# Side-chain replacements in an antibody Fv against a DUF190 protein

The target was a DUF190 domain-containing protein from Cyanophyceae: MTIWKELTIYVSELDCWEHQPLHQVLLGIARKQGLTGVTVVRAISGYGKHGVFRTLNKLDPSTESSALPLLVTVIDSETAITEFFSLVKDMLKDKFVTCQSIEVLSPLVTL

The starting Fv, numbered sequentially along each chain, was: VH: QVQLVQSGAEVKKPGASVKVSCKAFGYTFTDSTIHWVRQAPGQGLEWVGWISAFTGKTNYAQKFQGRVTMTRDTSISTAYMELSRLRSDDTAVYYCARLLQGIPGLDIWGQGTMVTVSS VL: DIQMTQSPSSVSASVGDRVTIACRASESIDIYLNWYQQRPGKAPQLLIYAASRLGSGVPSRFSGSGSGTDFTLTINSLQPEDFATYYCQQSFSSTLTFGGGTKLEIK

Folding the sequences together gives this model.
């Protein structure tokens, strides 16, 4: 029985690794490792532990950065997720990252 | 007072090498990636490559692979670009520019270094 | 490499005019487009990053818009110091590419 995990990585539009957007770097590494599924979601608003508020409302004077939060969601086996995280952990040292066990209902035949 | 200060103009013959320096002031050099961009007289901007001031990792434009080497010395907050086997179409102003985490653009540029390649 | 195409290649306008410059990417670059101003004899300066965000100290008469492949720089109420060449640049891929530039001439 394969244990499936959902890794969720919280970044922003303005986060970079070297020169590229961080979410693009994470997506590229996940694709190179052959991970089953990666999704990047752009949020409409949110804030992090530093109190910086991020929103689509560019006229909001309370935001110093109008950078939107992004969620990078990776779904794969526990082994694949563990390997992926070890490759990217230095990029994520200051980022909020969660991991949870999931039950994959489809496609059941290929599990 | 954040700035990048480049070495002076160079005149070289075809086949020679040139090494341009870029010294950072007013910020933590290792927080940045240093990009090199050139501009031939009357022409547009052309990206040459970058070096991470923290790791020393480099990435070069395909056109310059095998001819360019970028290095840095973190003890003096300085990046270097060396271009070898110079030819007349390498005549350009060479700029260094920084990319800082959290600002996905080249926000501070050096004053430029004119490199002239003539026989 | 992602090719960046700017139009027009040059434009003449009068002080006080509104000027629009276009930049098109050969494939989607999301919001990761920057604009630079280069005055004659000077290094480029960052105007706009992430398609629409003003760089430090940039006057509010400059604005940027677009996402995906089509981007626009707008200068409202053109000033004499805006005589310059403007470049777009993508920072989405592992390599950086610039547009060919748009030269703005003040009548």
């Amino acid at each position: 029985m394969t244990i499936w995990k959902e890794l969720t990585i919280y970044v922003s539009e303005l986060d970079c690794w070297e020169h590229q957007p961080l979410h693009q770097v994470l997506l590229g590494i996940a694709r190179k490792q052959g991970l089953t599924g990666v999704t990047v979601v752009r949020a409409i608003s949110g804030y992090g532990k530093h109190g910086v508020f991020r929103t689509l409302n560019k006229l909001d004077p309370s935001t110093e950065s109008s950078a939107l939060p992004l969620l990078v969601t990776v779904i794969d086996s526990e082994t694949a997720i563990t390997e992926f995280f070890s490759l990217v952990k230095d990029m994520l040292k200051d980022k909020f990252v969660t991991c949870q066990s999931i039950e994959v209902l489809s496609p059941l035949v290929t599990l | 007072q954040v700035q990048l200060v480049q070495s002076g103009a160079e005149v070289k013959k075809p086949g020679a090498s040139v090494k341009v320096s870029c010294k950072a002031f007013g910020y933590t050099f290792t927080d940045s990636t240093i990009h090199w961009v050139r501009q031939a007289p009357g022409q547009g901007l052309e990206w040459v490559g970058w070096i991470s001031a923290f790791t020393g990792k480099t990435n070069y434009a395909q056109k310059f692979q095998g001819r360019v080497t970028m290095t840095r010395d973190t003890s003096i907050s300085t990046a270097y670009m060396e271009l070898s086997r110079l030819r007349s179409d390498d005549t350009a102003v060479y700029y260094c520019a920084r990319l800082l985490q959290g600002i996905p653009g080249l926000d501070i540029w050096g004053q430029g270094t004119m490199v002239t390649v003539s026989s | 490499d992602i090719q960046m195409t700017q139009s027009p290649s040059s434009v003449s306008a009068s002080v006080g005019d509104r000027v629009t410059i276009a930049c098109r990417a050969s494939e989607s670059i999301d919001i990761y487009l920057n604009w630079y101003q280069q005055r004659p004899g000077k290094a480029p300066q960052l105007l706009i990053y992430a398609a629409s965000r003003l760089g430090s100290g940039v006057p509010s008469r400059f604005s940027g818009s677009g996402s995906g492949t089509d981007f626009t720089l707008t200068i409202n109420s053109l000033q004499p110091e805006d005589f310059a060449t403007y470049y777009c640049q993508q920072s989405f891929s592992s390599t950086l590419t610039f547009g060919g530039g748009t030269k703005l001439e003040i009548k």

All structures and outcomes were computed, and none was confirmed by experiment.

## The heavy-chain CDR3 loop

The first variant combined heavy-chain Leu99→Gln and Ile103→Arg, and its predicted interface was more stable than that of the starting design. Gln99 lay against target His19, as leucine had, while position 103 exchanged a glancing contact with target Leu14 for one with Cys16. Light-chain Tyr32 also gained packing against target Glu13. An amide plausibly suited the polar histidine, and arginine the acidic target loop, but neither replacement was tested alone. This variant became the template, the best design so far, on which further replacements were made.

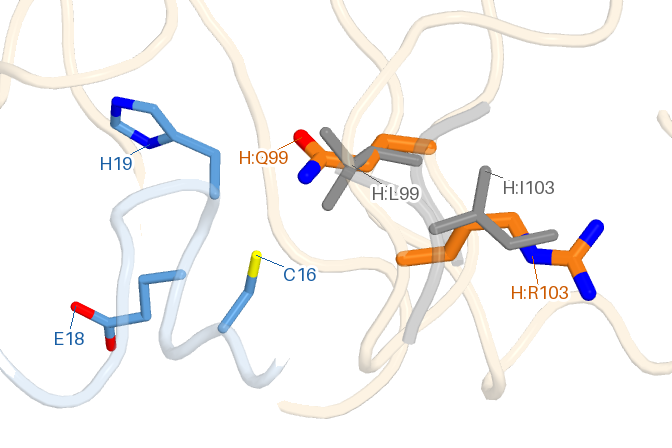
Heavy-chain Leu99→Gln and Ile103→Arg, with old side chains in gray, new ones in orange, and target Cys16, Glu18 and His19 in blue. Here and below, any dashes link polar atoms that lie close in one sampled model; only those that persist from model to model count as bonds in the text.

## The light-chain CDR1 and CDR3 loops

The variant with light-chain Tyr32→Phe and Ser93→Phe was expected to bind far more weakly than the template. Tyr32 had packed against target Glu13, Pro21 and His23, hydrogen-bonding to His23 and the Glu13 backbone, while the backbone of Ser93 had bonded to target His19. The variant could not be placed reliably on the target. Losing the tyrosine hydroxyl or adding bulk at position 93 could each have contributed.

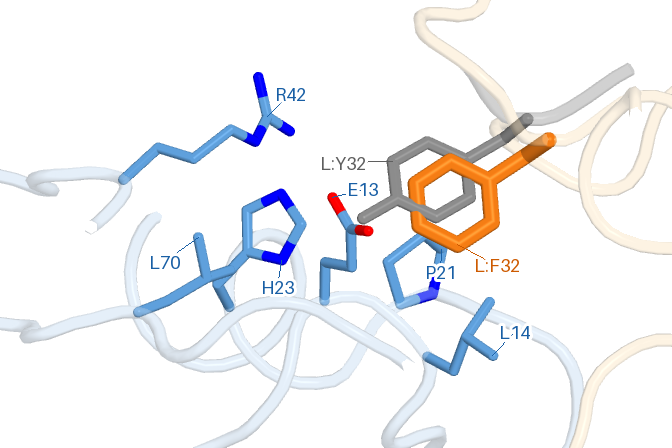
Light-chain Tyr32→Phe beside target Glu13, Pro21 and His23.

Pairing light-chain Tyr32→Phe with Ser94→Pro made predicted binding much weaker. The backbone of Ser94 had formed a hydrogen bond to target His19, but its fate was unclear because no dependable binding mode emerged. Phenylalanine again kept the ring at position 32 without its hydrogen-bonding group.

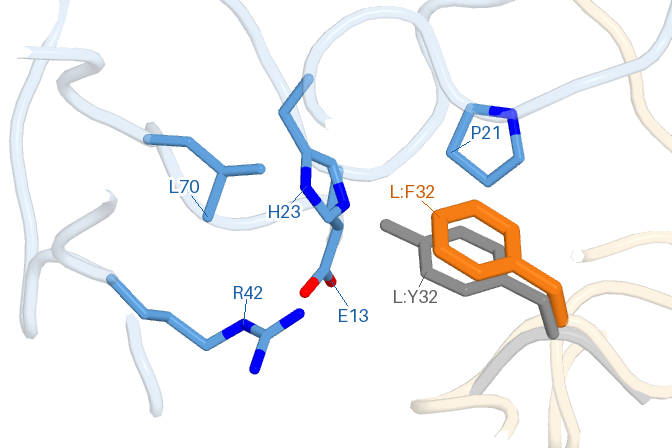
Light-chain Tyr32→Phe, laid onto the template's pose, near target Glu13, Pro21 and His23.

Computed binding strength for light-chain Ser94→Pro alone seemed about level with the template. Proline preserved the backbone hydrogen bond to target His19 and added packing against Gln20. It was not carried forward, but its tolerance pointed to Tyr32→Phe as the likely cause of the preceding loss.

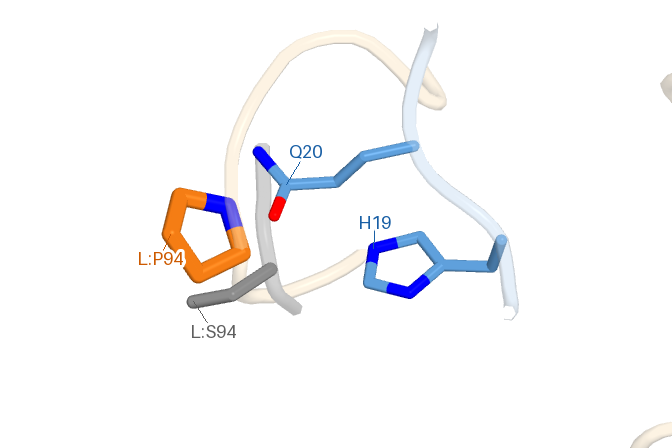
Light-chain Ser94→Pro next to target His19 and Gln20.

Predicted affinity after light-chain Ser91→Gln and Phe92→His was reduced. Ser91 had only grazed target His19, Gln20 and Pro21, whereas Phe92 had rested on target Gln24 and bonded through its backbone to Gln20. Glutamine may have been too long for the space, but the modelled arrangement was uncertain and the two effects could not be separated.

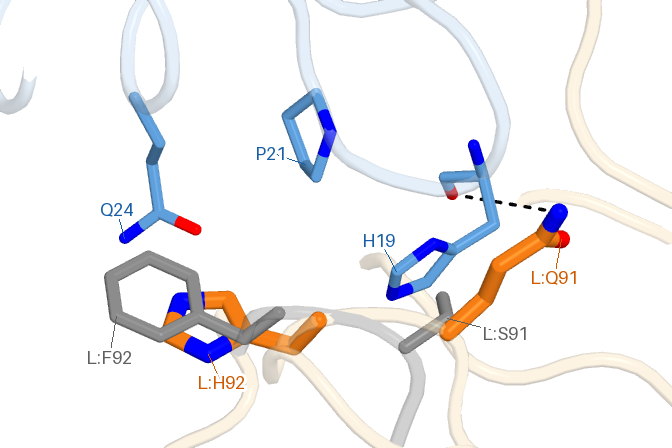
Light-chain Ser91→Gln and Phe92→His with target His19, Pro21 and Gln24.

## Around target His19 and Glu13

With heavy-chain Trp50→Arg and light-chain Leu96→Tyr in place, the binder was predicted to fall far short of the template. Both original residues had packed against target His19, and Trp50 had also hydrogen-bonded to it and covered target Glu18. No trustworthy pose was found. Removing a broad ring from one flank of the histidine while enlarging another plausibly spoiled its fit.

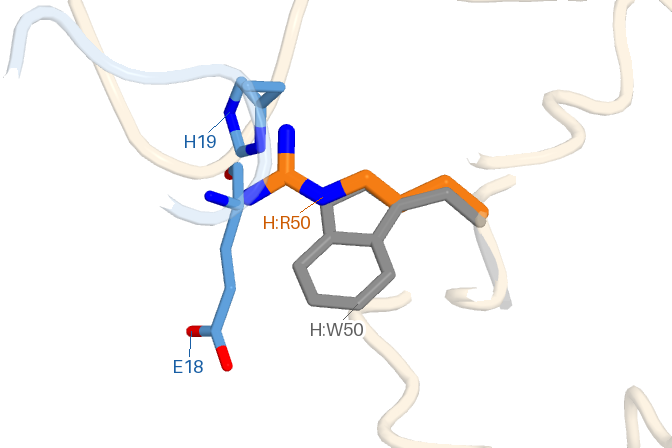
Heavy-chain Trp50→Arg, superimposed on the template's pose, beside target Glu18 and His19.

The modelled interface after light-chain Arg53→Thr was far less stable. Arginine had formed a salt bridge with target Glu13, lain along Leu14 and hydrogen-bonded to both the backbone and side chain of Ser66. The new contacts were unresolved, but a short, neutral threonine could hardly have supplied the same charge or reach.

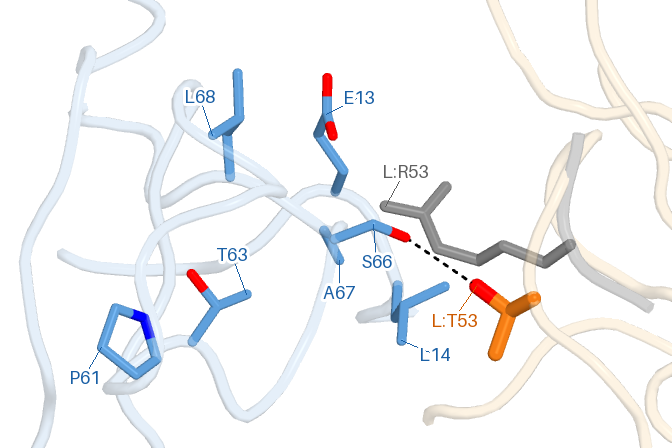
Light-chain Arg53→Thr among target Glu13, Leu14 and Ser66.

The light-chain Tyr32→Ser variant was expected to show weaker binding than the template. Serine merely brushed target Pro21, giving up the packing and hydrogen bonds to Glu13 and His23. A hydroxyl on so short a side chain apparently could not reach those partners. A new backbone hydrogen bond between heavy-chain Gly102 and target Cys16 did not make up the difference.

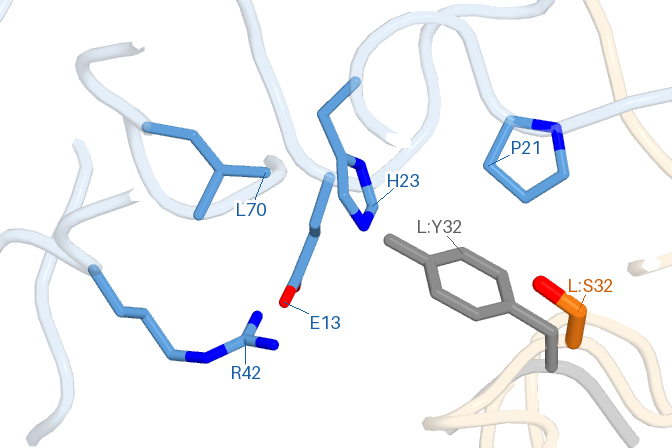
Light-chain Tyr32→Ser facing target Glu13, Pro21 and His23.

Heavy-chain Gln99→Lys together with light-chain Arg53→Tyr made computed binding far weaker. The complex was too uncertain for its contacts to be read. Tyrosine lacked the charge for the salt bridge to target Glu13, as threonine had, and lysine may have been unwelcome where neutral Gln99 had met target His19.

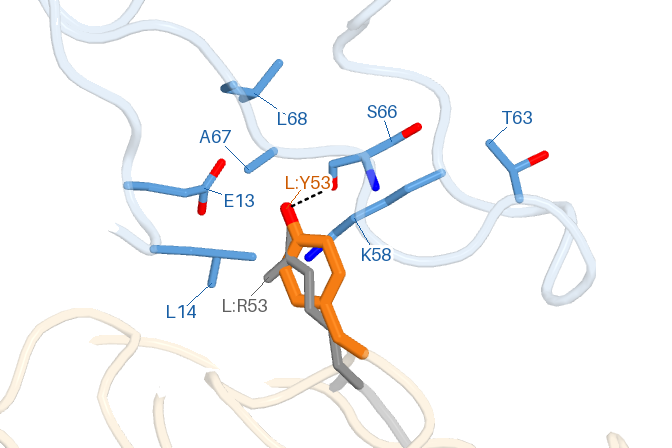
Light-chain Arg53→Tyr near target Glu13, Leu14 and Ser66.

Predicted binding strength for light-chain Tyr32→Ile was far below that of the template. No reliable geometry emerged, but branched, nonpolar isoleucine offered neither a flat ring for target Pro21 nor a hydroxyl for Glu13 and His23. The contacts did not explain why it fared worse than serine.

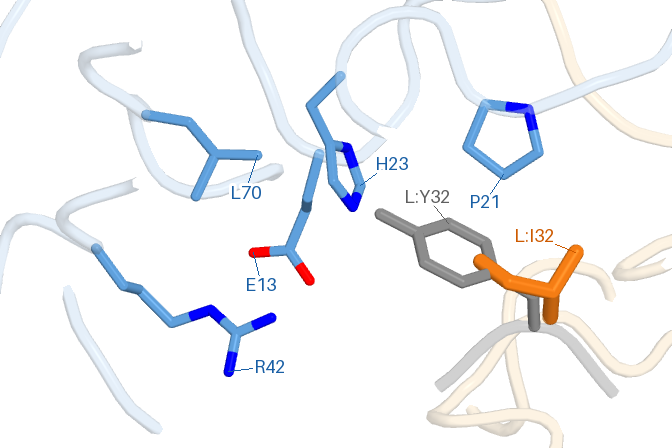
Light-chain Tyr32→Ile with target Glu13, Pro21 and His23.

Modelled affinity after heavy-chain His35→Arg and light-chain Tyr32→Lys was sharply reduced. His35 had made only marginal contact with target His19, and neither new side chain could be located with confidence. Losing the tyrosine's contacts was a plausible cause, although a long, charged arginine near His19 may have added to the cost.

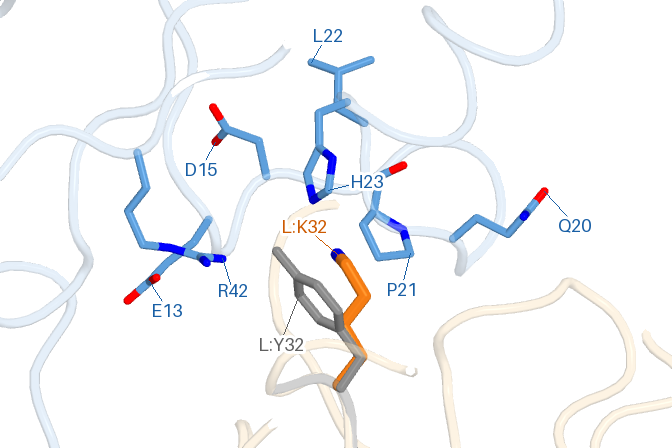
Light-chain Tyr32→Lys, overlaid on the template's pose, near target Glu13, Asp15, Pro21 and His23.

With light-chain Ile31→Lys and Leu96→Tyr, the binder was predicted to underperform the template by a wide margin. Ile31 had leaned on target Glu13 and Leu96 on target His19, and the variant had no well-defined placement. Lysine might have paired with Glu13, but target Arg42 lay nearby and could have repelled it. Both variants containing Tyr96 fared poorly, which suggested crowding without isolating it.

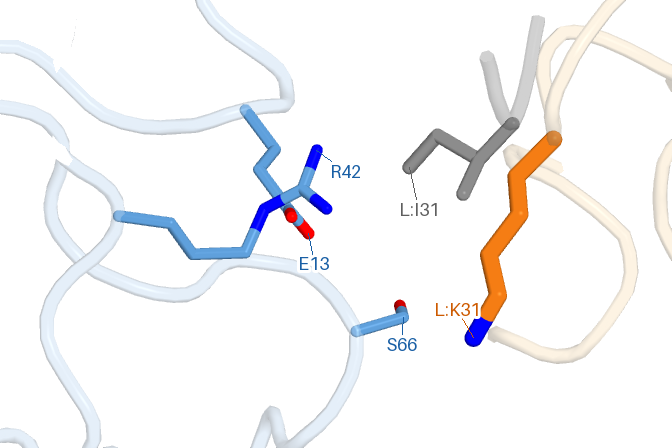
Light-chain Ile31→Lys alongside target Glu13, Arg42 and Ser66.

## The light-chain contact with target Arg42

The predicted interface after light-chain Asp30→Tyr was much less stable. Aspartate had formed a salt bridge with target Arg42, which an uncharged aromatic ring could not reproduce. Although the variant's structure remained doubtful, this single replacement suggested that the charge pair mattered.

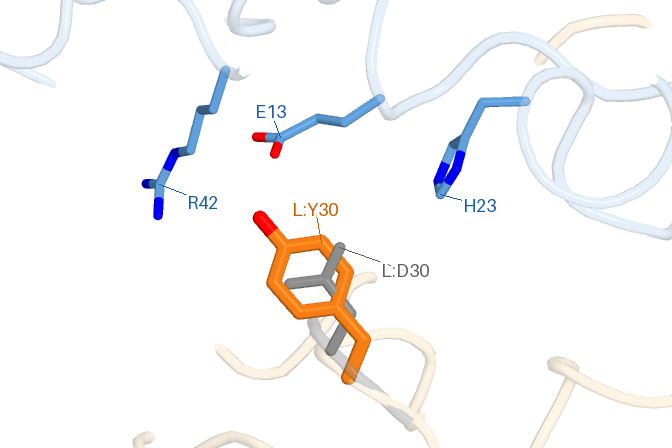
Light-chain Asp30→Tyr beside target Arg42, Glu13 and His23.

## The CDR3 loops along target Leu14 to His19

The heavy-chain Gly102→Thr variant was expected to bind more strongly than the template. Glycine had skimmed target Leu14 and Cys16, and threonine skimmed only Leu14, so the local contacts did not explain the gain. Elsewhere, heavy-chain Thr33 gained packing against target Glu18 and a hydrogen bond to its backbone, and heavy-chain Gln99 bonded to the backbone of target His19. Replacing flexible glycine may have steadied the loop in a favorable shape. Thr102 joined the template.

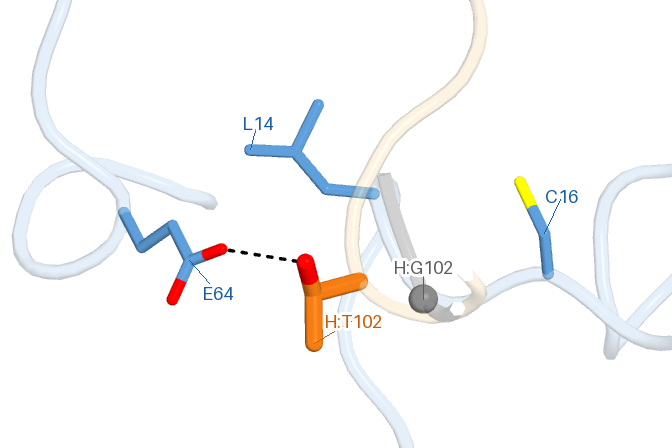
Heavy-chain Gly102→Thr with target Leu14, Cys16 and Glu64.

Light-chain Ser91→Asn with Leu96→Ser made predicted binding stronger than that of the updated template. Where Ser91 had scarcely reached target His19, Asn91 packed against it and hydrogen-bonded to its backbone and side chain. Ser96 largely withdrew from the histidine, perhaps making room for the asparagine.

The surrounding network shifted too. Heavy-chain Gln99 gained a hydrogen bond to the target His19 side chain, heavy-chain Thr55 gained one to target Glu18, and light-chain Ser94 settled against target Gln20. Heavy-chain Trp50 and light-chain Ser94 lost their bonds to His19. The credit belonged to the pair of replacements, and both entered the template.

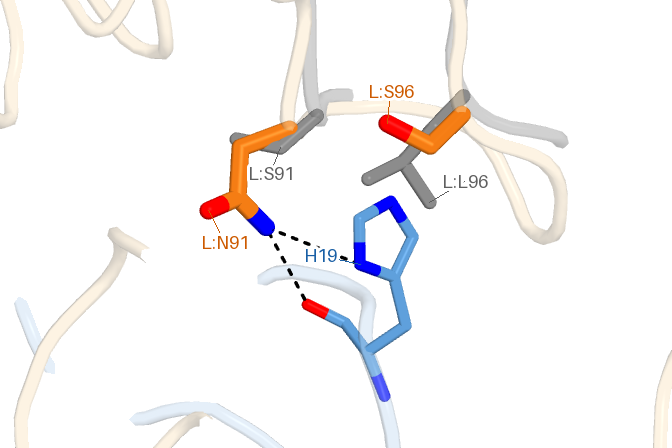
Light-chain Ser91→Asn and Leu96→Ser around target His19.

## Aromatic residues facing target Pro21 to Gln24

Computed binding strength for light-chain Tyr32→Ile with Leu54→Ile seemed far lower than for this template. Ile32 still packed against target Pro21 but lost the tyrosine's contacts with Glu13 and His23, while position 54 stayed peripheral, near target Pro61. Light-chain Ile31 and Ser94 lost their packing against target Glu13 and Gln20, respectively, though heavy-chain Thr55 gained some against target Trp17. The earlier result for Tyr32→Ile alone made it the likelier cause.

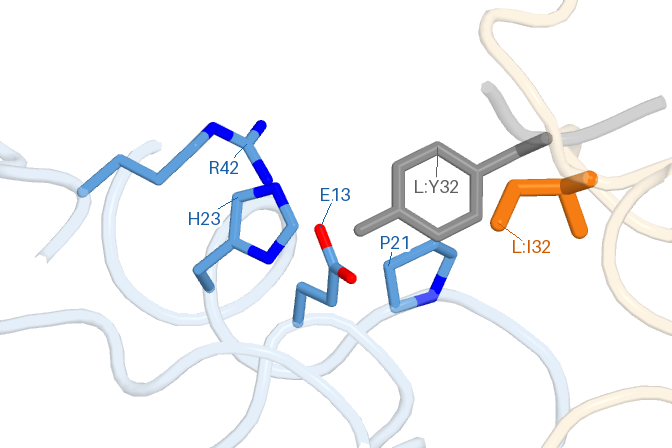
Light-chain Tyr32→Ile near target Glu13, Pro21, His23 and Arg42.

Predicted affinity after heavy-chain Arg103→Ile and light-chain Phe92→His was greatly reduced. His92 kept phenylalanine's contacts and added a hydrogen bond to target Gln24, and light-chain Arg53 gained one to target Ser65. Ile103, like arginine, hardly met the target. However, light-chain Asn91 lost its bond to the target His19 side chain, and packing disappeared between heavy-chain Pro104 and target Cys16 and between light-chain Ser94 and target Gln20. These indirect losses may have outweighed the new bonds, but could not be assigned to either replacement. The template was retained.

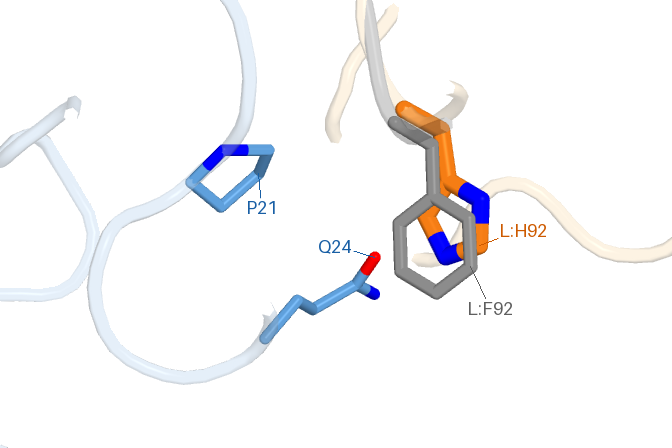
Light-chain Phe92→His beside target Pro21 and Gln24.

## The interface as a whole

The best design carried heavy-chain Leu99→Gln, Gly102→Thr and Ile103→Arg with light-chain Ser91→Asn and Leu96→Ser. It was predicted to bind far better than the starting design, and its interface was modelled with moderate confidence.

Its sequence was: VH: QVQLVQSGAEVKKPGASVKVSCKAFGYTFTDSTIHWVRQAPGQGLEWVGWISAFTGKTNYAQKFQGRVTMTRDTSISTAYMELSRLRSDDTAVYYCARQLQTRPGLDIWGQGTMVTVSS VL: DIQMTQSPSSVSASVGDRVTIACRASESIDIYLNWYQQRPGKAPQLLIYAASRLGSGVPSRFSGSGSGTDFTLTINSLQPEDFATYYCQQNFSSTSTFGGGTKLEIK

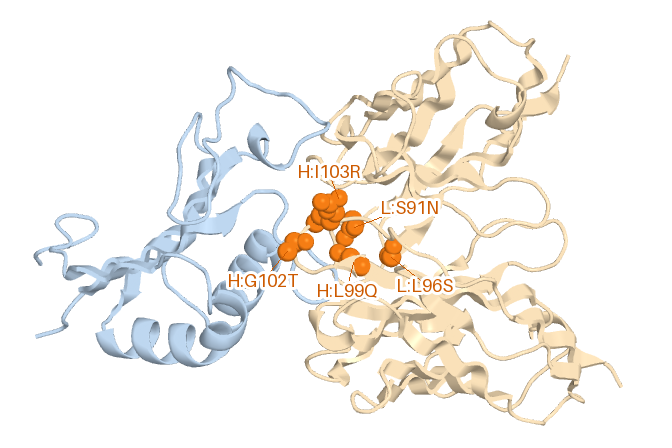
The whole final complex, with the target in pale blue, the binder in pale orange and side chains that differ from the start as orange spheres.

The predictions favored three light-chain anchors: an acidic residue at 30 for target Arg42, tyrosine at 32 with both ring and hydroxyl for target Glu13, Pro21 and His23, and arginine at 53 to span target Glu13 and Ser66. Around target His19 they favored neutral amides at heavy-chain 99 and light-chain 91, alongside a small residue at light-chain 96, although each arrived with a second replacement. Heavy-chain Trp50 covered target His19 and Glu18, and heavy-chain Thr33, Thr55 and Lys57 gave that glutamate polar partners. Threonine was preferred to glycine at heavy-chain 102 despite little direct contact.

The predictions disfavored every tested replacement of the three anchors. With less certainty, because the changes came in pairs, they also argued against histidine at light-chain 92 and against placing positive charges or a bulky tyrosine beside target His19.